The target was a polyketide cyclase/dehydrase/lipid transport protein from Actinomycetes.

Target sequence: MSLYALQPSYLEDIPAMRHHLRTERRVNASAARAFDILATGEGQREWAHGYRSTTWYGTMPYGSATVRDIHLRWITVRERFLAWEPGRRFSFSADAMSIPLARRMIEDIIFVPLDENRCVLRWQVHLDTAAMLRPVQERIVSKTFAPMFDRFAAGLASYAESAVAQRKS

Starting minibinder sequence: MDETKRNLAKAFIPKLIRLVKQDRRENGEDEDFDYEFDEDSDDDEELMALMEKFAGELAGSKSEEAKEFIEFLKIFKLQ

In silico complex, binder last:
């Protein structure tokens, strides 16, 4: 599967991007736990719709500048980490895609503790669409990207809550 | 077909129709045809066939926008 390069981006590029998506959810699991599920990939086949596998590049420990490929059934995305702050922030630039839907894209996932057993998950996505998609960019973002990322956030939240319940039983 | 991929394909149909109309206008052909696309259809084979039909009508287009979008659609379809 061929990957097409996007414009590598950095957190300071976010204000200049055209589209800004955000979904927030209260989660009955700690911020540290929700972060760890994302960072380790725990349960992705169960909670991440369409997920197939991950390829990690480099050696542990992973963190800022680590690269991975996320393989979904319909697209592969190469991700380079911009922030890796346990229990707080998990952010990456999409540096390549198997379908070049975007010119540049950043996912910026924030965990806000409410207490030691609950958090707010804030899943943010910032992007410019590919130039040839500009005439339909609002439709693609609102009808496709926004629902997809909302579904990922909901899946993570449900998984995190279910995993806590299993450990207590 | 994956739900996200299906929704993307549906979003591409209006763009294809616009490009076909533009191409017909530039070639002196009738661009005022009435075409209905059912956005609520869940027939993946029909959707992909429709994309292929309109992309095929653009295969000889001189428009750079059309050429670029056809190449993108080839990539999209392979996934």

All structures and binding effects described here were computed, and none came from measurements.

## Ala11 to Ile

The first variant changed Ala11 to Ile in helix 1 of the binder, where the alanine rested against the target's Arg139. The predicted effect on binding, judged against the starting design, was an improvement.

Ile11 kept that contact and also reached the target's Val136 and Ile140. The larger, branched side chain probably covered nonpolar surface that a methyl group could not, outweighing the loss of a hydrogen bond from the binder's Lys15 to the backbone of the target's Met132. This variant became the template, the best design so far and the basis for further substitutions.

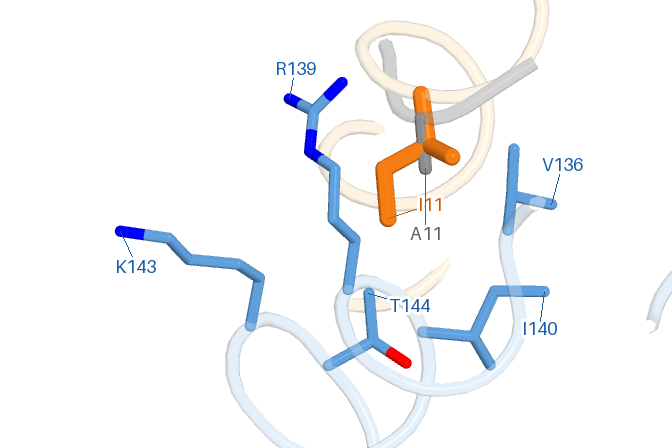
Ala11 to Ile, with the old side chain in gray, the new one in orange, and the target's Val136, Arg139, Ile140, Lys143 and Thr144 in blue. The close-ups each come from a single predicted structure, whose polar contacts are dashed; the text follows the consensus of the predictions, so the two can differ.

## Asn7 to Gln

The binder's Asn7, also in helix 1, only grazed the target's Lys143 and Thr144. With Asn7 changed to Gln, the binder was predicted to bind much less readily than the template.

The binder shifted on the target, and Gln7 lay against the target's Val136. The binder's Thr4 lost the target's Met148, while its Lys5 and Leu8 lost the target's Trp74. Glutamine is just one methylene longer, but that length may have been hard to fit in the original pose. Asn7 was kept.

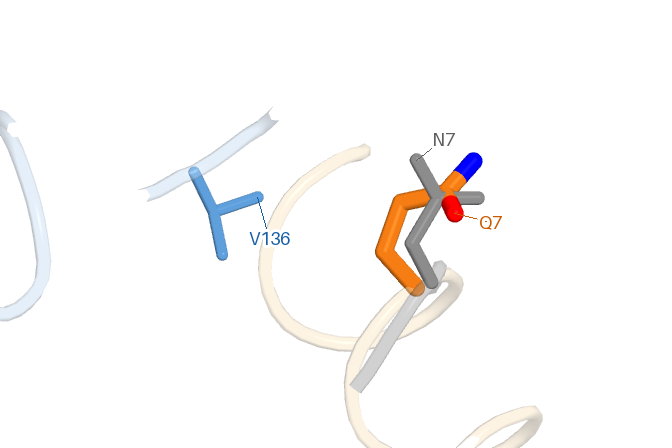
Asn7 to Gln near the target's Val136, with the old binder laid onto the new pose.

## Phe12 to Tyr

Phe12, in the binder's helix 1, lay against the target's Leu133. On changing Phe12 to Tyr, the complex was expected to be far less stable.

No reliable pose emerged, so the new contacts were unknown. Tyrosine adds a hydroxyl to the ring, and a close-fitting nonpolar site may have offered it neither room nor a hydrogen-bond partner. The template was unchanged.

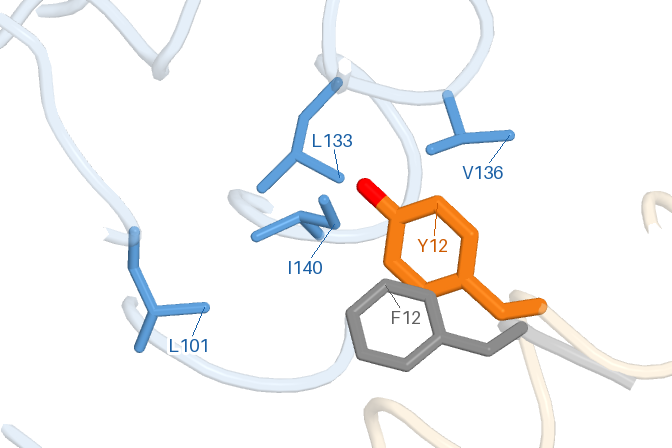
Phe12 to Tyr, laid onto the template's pose, with the target's Leu101, Leu133, Val136 and Ile140.

## Leu8 to Asp

This variant changed Leu8 to Asp in helix 1, where the leucine sat among the target's Trp74, Leu101, Ile140 and Thr144. The computed effect on binding, relative to the template, was a large reduction.

The variant could not be placed on the target with confidence. Stripping water from a carboxylate is costly, and these mostly hydrophobic neighbors probably offered little in return. Leu8 stayed.

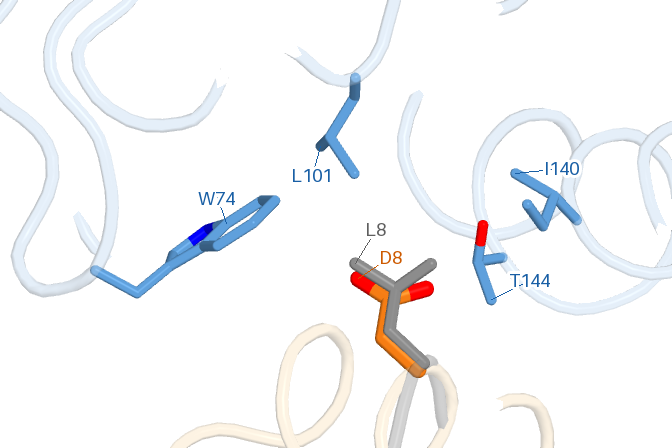
Leu8 to Asp, laid onto the template's pose, with the target's Trp74, Leu101, Ile140 and Thr144.

## Glu39 to Asp

The binder's loop residue Glu39 had formed a salt bridge with the target's Arg139 in the starting design, but had no consistent partner in the template. Carrying Glu39 to Asp, the binder was predicted to bind about as before.

Asp39 had no consistent partner either, so shortening the acid apparently had little to disturb. The substitution was not carried forward.

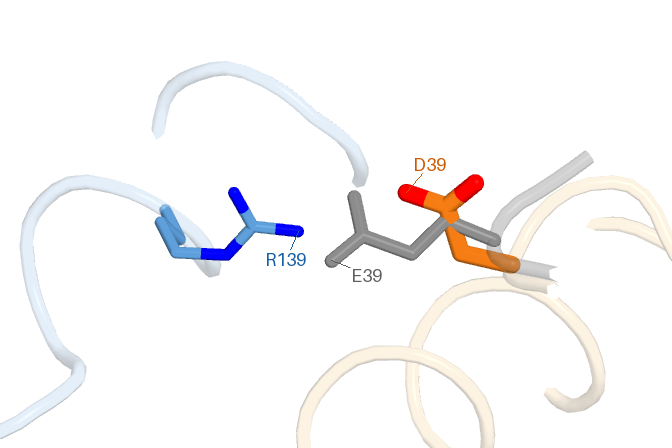
Glu39 to Asp, with the target's Arg139.

## Glu68 to Ile

In the binder's helix 3, Glu68 made only glancing contact with the target's Met132. With Glu68 changed to Ile, the modelled complex was much less stable.

Ile68 did settle against Met132, a chemically reasonable pairing, so the contacts did not explain the result. An added hydrophobic contact was no guarantee of a better design, and Glu68 was retained.

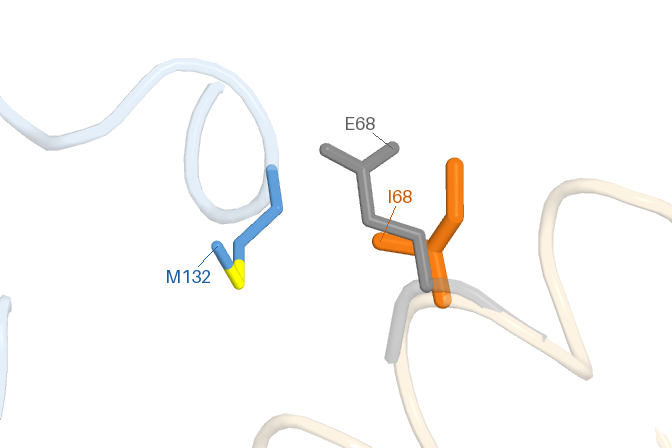
Glu68 to Ile, with the target's Met132.

## Phe12 to Met

This variant changed Phe12 to Met, replacing the helix 1 ring that met the target's Leu133. Judged against the template, the predicted effect was a reduction in binding.

Met12 only brushed Leu133, and the binder's Thr4 lost contact with the target's Met148. Methionine is nonpolar but slender and flexible, and probably filled the space less well. Together with the tyrosine result, this suggested a site suited to a ring with no polar tip. Phe12 stayed.

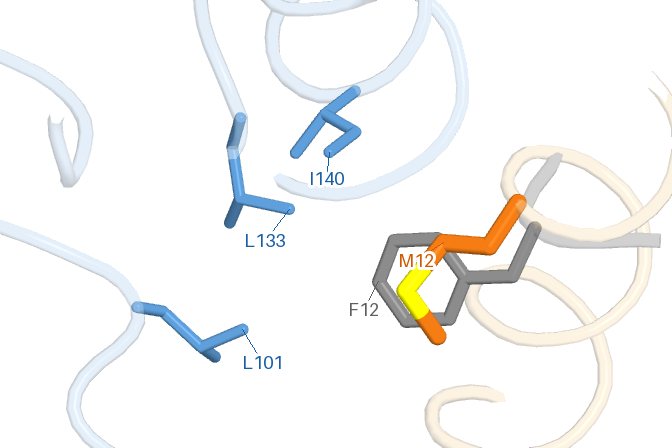
Phe12 to Met, with the target's Leu101, Leu133 and Ile140.

## Phe76 to Leu

Phe76, in the binder's helix 3, leaned on the target's Ile99. Given Phe76 to Leu, the binder was expected to bind far less readily.

The prediction did not settle on a trustworthy pose. Leucine is hydrophobic too, so the missing property may have been the ring's reach or flat shape, whether for meeting Ile99 or supporting the binder's own fold. The template kept Phe76.

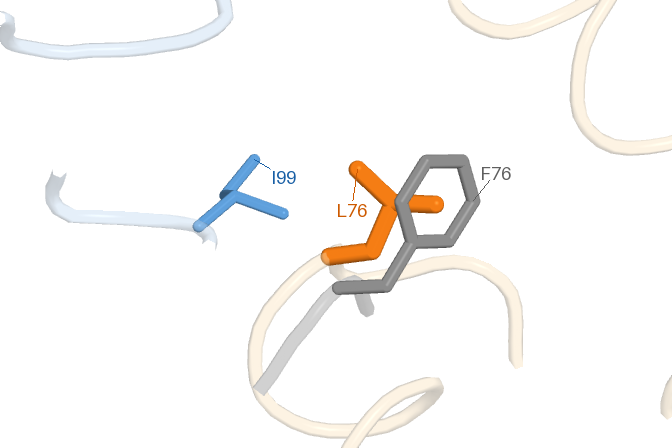
Phe76 to Leu, with the target's Ile99.

## Lys5 to Ile

Early in helix 1, the binder's Lys5 lay against the target's Trp74. After changing Lys5 to Ile, the complex was predicted to be about as stable as before.

Ile5 also met Trp74, suggesting that either side chain's hydrocarbon could serve. Elsewhere, the binder's Thr4 and Leu8 lost the target's Met148 and Trp74, respectively, and its Gln79 lost a hydrogen bond to the target's Ser98. These losses had little apparent net effect. Lys5 was kept.

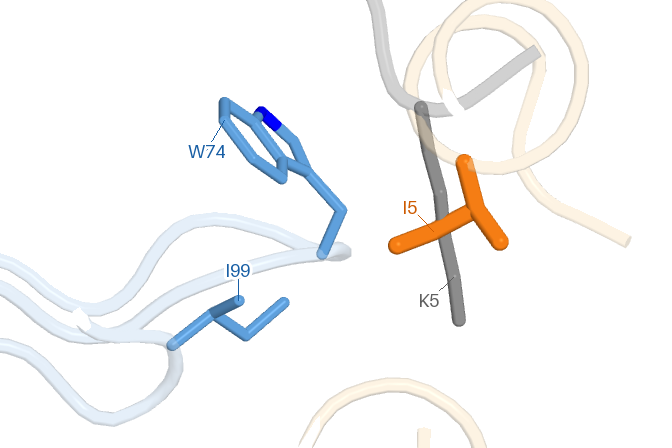
Lys5 to Ile, with the target's Trp74 and Ile99.

## Glu39 to Leu

This variant changed Glu39 to Leu, at the binder loop position that lacked a lasting target contact. The computed effect on binding was essentially neutral.

Leu39 did not engage the target consistently either. Since both shortening the acid and removing its charge were tolerated, this position probably contributed little to the template's interface. Glu39 remained.

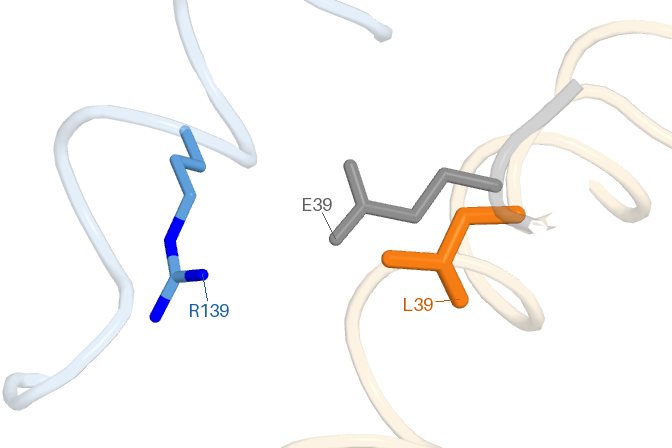
Glu39 to Leu, with the target's Arg139.

## Phe72 to Leu

The binder's Phe72, in helix 3, spanned the target's Ile99, Pro100, Leu101 and Leu133. With Phe72 changed to Leu, the binder was predicted to bind less readily.

Leu72 touched the target's Pro100, Met132 and Leu133 but no longer reached Ile99 or Leu101. The binder's Ile75 picked up Ile99, while its Leu8 lost Leu101. The smaller side chain probably could not bridge this broad hydrophobic patch, and Phe72 was retained.

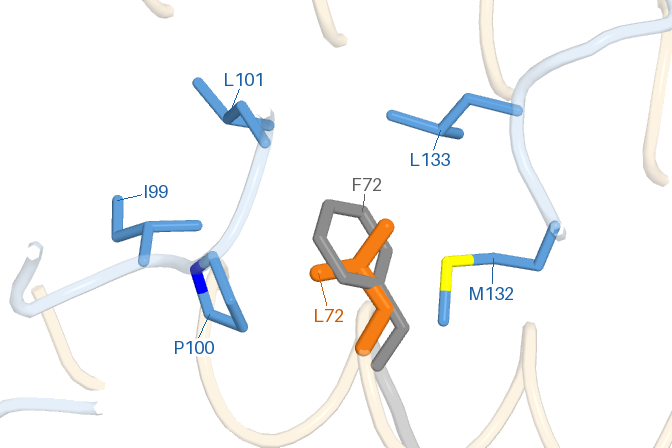
Phe72 to Leu, with the target's Ile99, Pro100, Leu101, Met132 and Leu133.

## Lys15 to Tyr

In the template, Lys15 of helix 1 rested on the target's Val136. Once the binder acquired Lys15 to Tyr, the complex was expected to be more stable.

Tyr15 kept Val136 and added the target's Pro135. Aromatic rings often sit well against proline, and this nonpolar loop probably suited a flat ring better than a flexible, charged chain. The variant, carrying Ile11 and Tyr15, became the template.

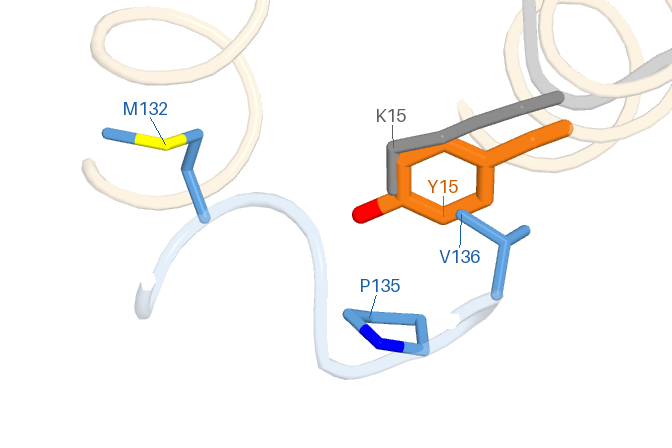
Lys15 to Tyr, with the target's Met132, Pro135 and Val136.

## Arg18 to Phe

A turn further along helix 1, the binder's Arg18 just skimmed the target's Pro135. The predicted effect of Arg18 to Phe, judged against the new template, was neutral.

Phe18 found no regular partner on the target. The position probably lay too far toward the rim for a ring to help, and Arg18 stayed.

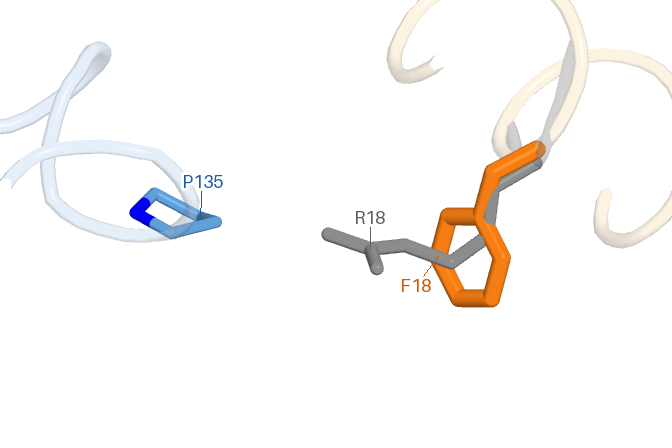
Arg18 to Phe, with the target's Pro135.

## Leu8 to Phe

The binder's Leu8 still sat among the target's Trp74, Leu101, Ile140 and Thr144. Bearing Leu8 to Phe, the binder was predicted to bind about as readily as the template.

Phe8 kept these neighbors and reached the target's Phe145, while the binder's Asp2 gained a hydrogen bond to the target's His49. Set beside the aspartate result, this suggested that the site needed hydrophobic character but did not reward extra bulk. Leu8 was kept.

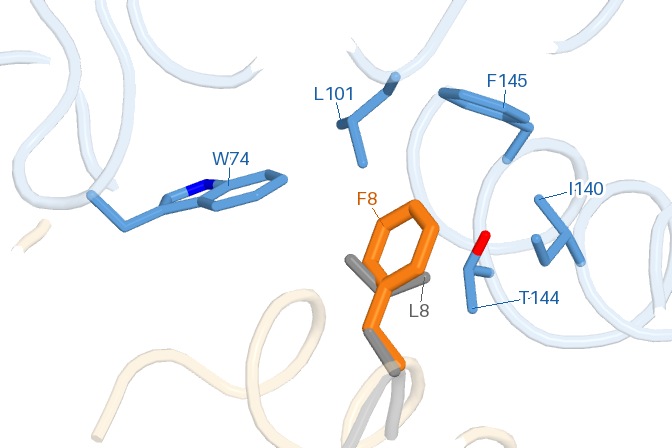
Leu8 to Phe, with the target's Trp74, Leu101, Ile140, Thr144 and Phe145.

## Ile75 to Ala

Ile75, in the binder's helix 3, contacted the target's Tyr4 and Pro100. With Ile75 changed to Ala, the modelled complex was about as stable as before.

Ala75 still touched Tyr4 but lost Pro100. That contact may have mattered little, or alanine's preference for helices may have offset its loss. The template kept Ile75.

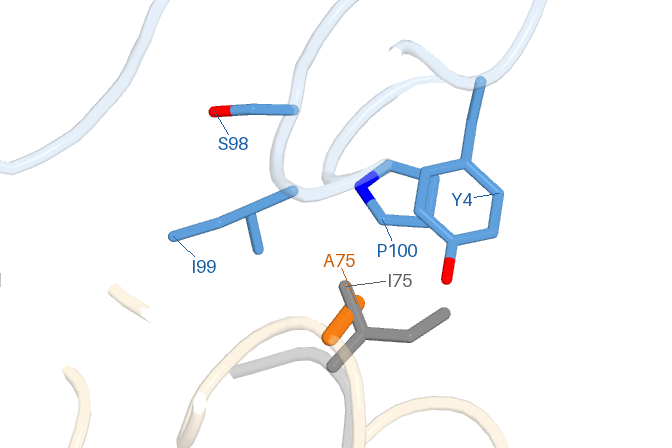
Ile75 to Ala, with the target's Tyr4, Ser98, Ile99 and Pro100.

## Phe76 to Tyr

This variant changed Phe76 to Tyr, altering the helix 3 ring that lay against the target's Ile99. The predicted effect on binding was neutral.

Tyr76 touched Ile99 only lightly. Because tyrosine was tolerated and leucine was not, the ring itself seemed to matter, perhaps for more than this contact alone. Phe76 remained.

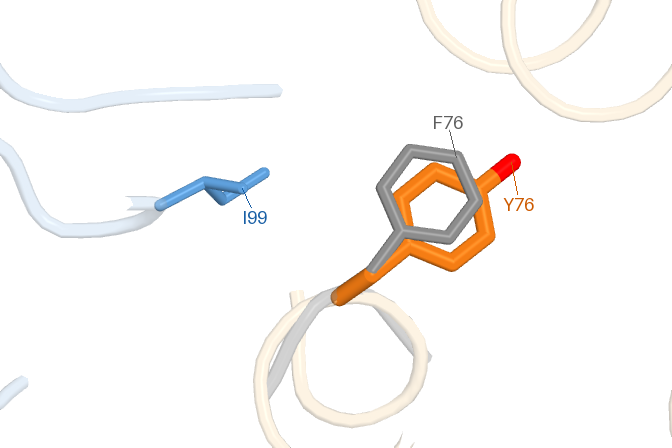
Phe76 to Tyr, with the target's Ile99.

## Glu3 to Trp

At the start of helix 1, the binder's Glu3 formed a salt bridge with the target's Arg151. With Glu3 changed to Trp, the binder was expected to bind much as before.

The salt bridge was gone, but Trp3 lay against the target's Pro147, and the binder's Asn7 gained a hydrogen bond to the target's Thr144. The gains and the loss may have roughly cancelled. Glu3 was retained.

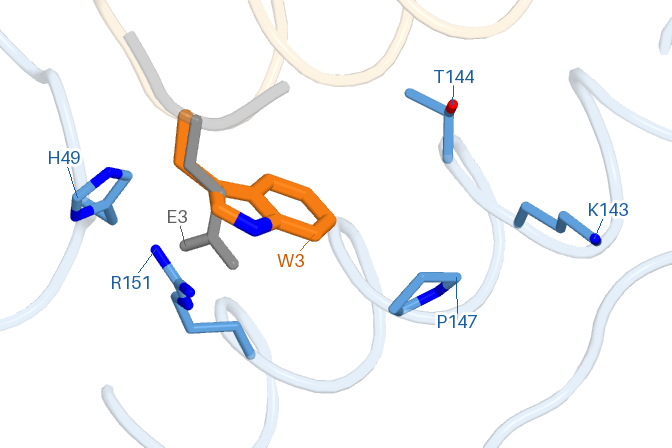
Glu3 to Trp, with the target's His49, Lys143, Thr144, Pro147 and Arg151.

## What the target favors

The best design carried Ala11 to Ile and Lys15 to Tyr. It had a confidently modelled interface and was predicted to bind far better than the starting design.

Final sequence: MDETKRNLAKIFIPYLIRLVKQDRRENGEDEDFDYEFDEDSDDDEELMALMEKFAGELAGSKSEEAKEFIEFLKIFKLQ

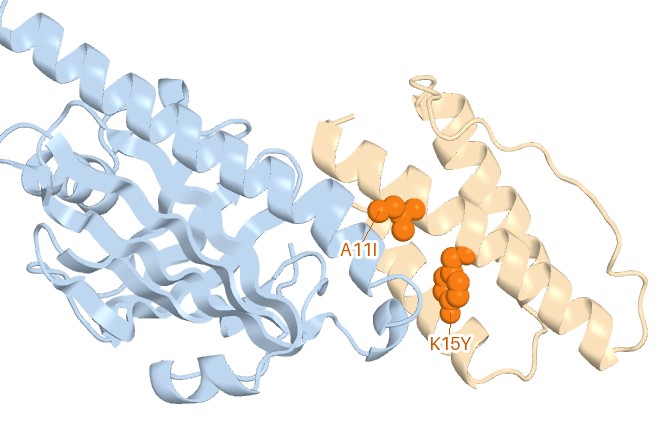
The final complex, with the target in pale blue, the binder in pale orange, and the side chains that differ from the start as orange spheres.

The predictions favored a largely hydrophobic interface built from binder helices 1 and 3. In helix 1, position 8 needed a nonpolar side chain, leucine or phenylalanine, against the target's Trp74, Leu101 and Ile140, and position 12 preferred phenylalanine against the target's Leu133. The gains came from covering the target's Pro135, Val136 and Ile140 with isoleucine at binder position 11 and tyrosine at 15. In helix 3, the predictions favored phenylalanine at 72, spanning the target's Ile99 to Leu101 and Leu133, and phenylalanine or tyrosine at 76, beside the target's Ile99.

Binder positions 3, 5, 18, 39 and 75 tolerated the substitutions tried, without clear gain. The predictions argued against an acid at 8, tyrosine or methionine at 12, and leucine in place of the rings at 72 and 76. They also favored leaving Asn7 and Glu68 alone: although both made only light contact with the target, glutamine at 7 and isoleucine at 68 each brought a large predicted loss.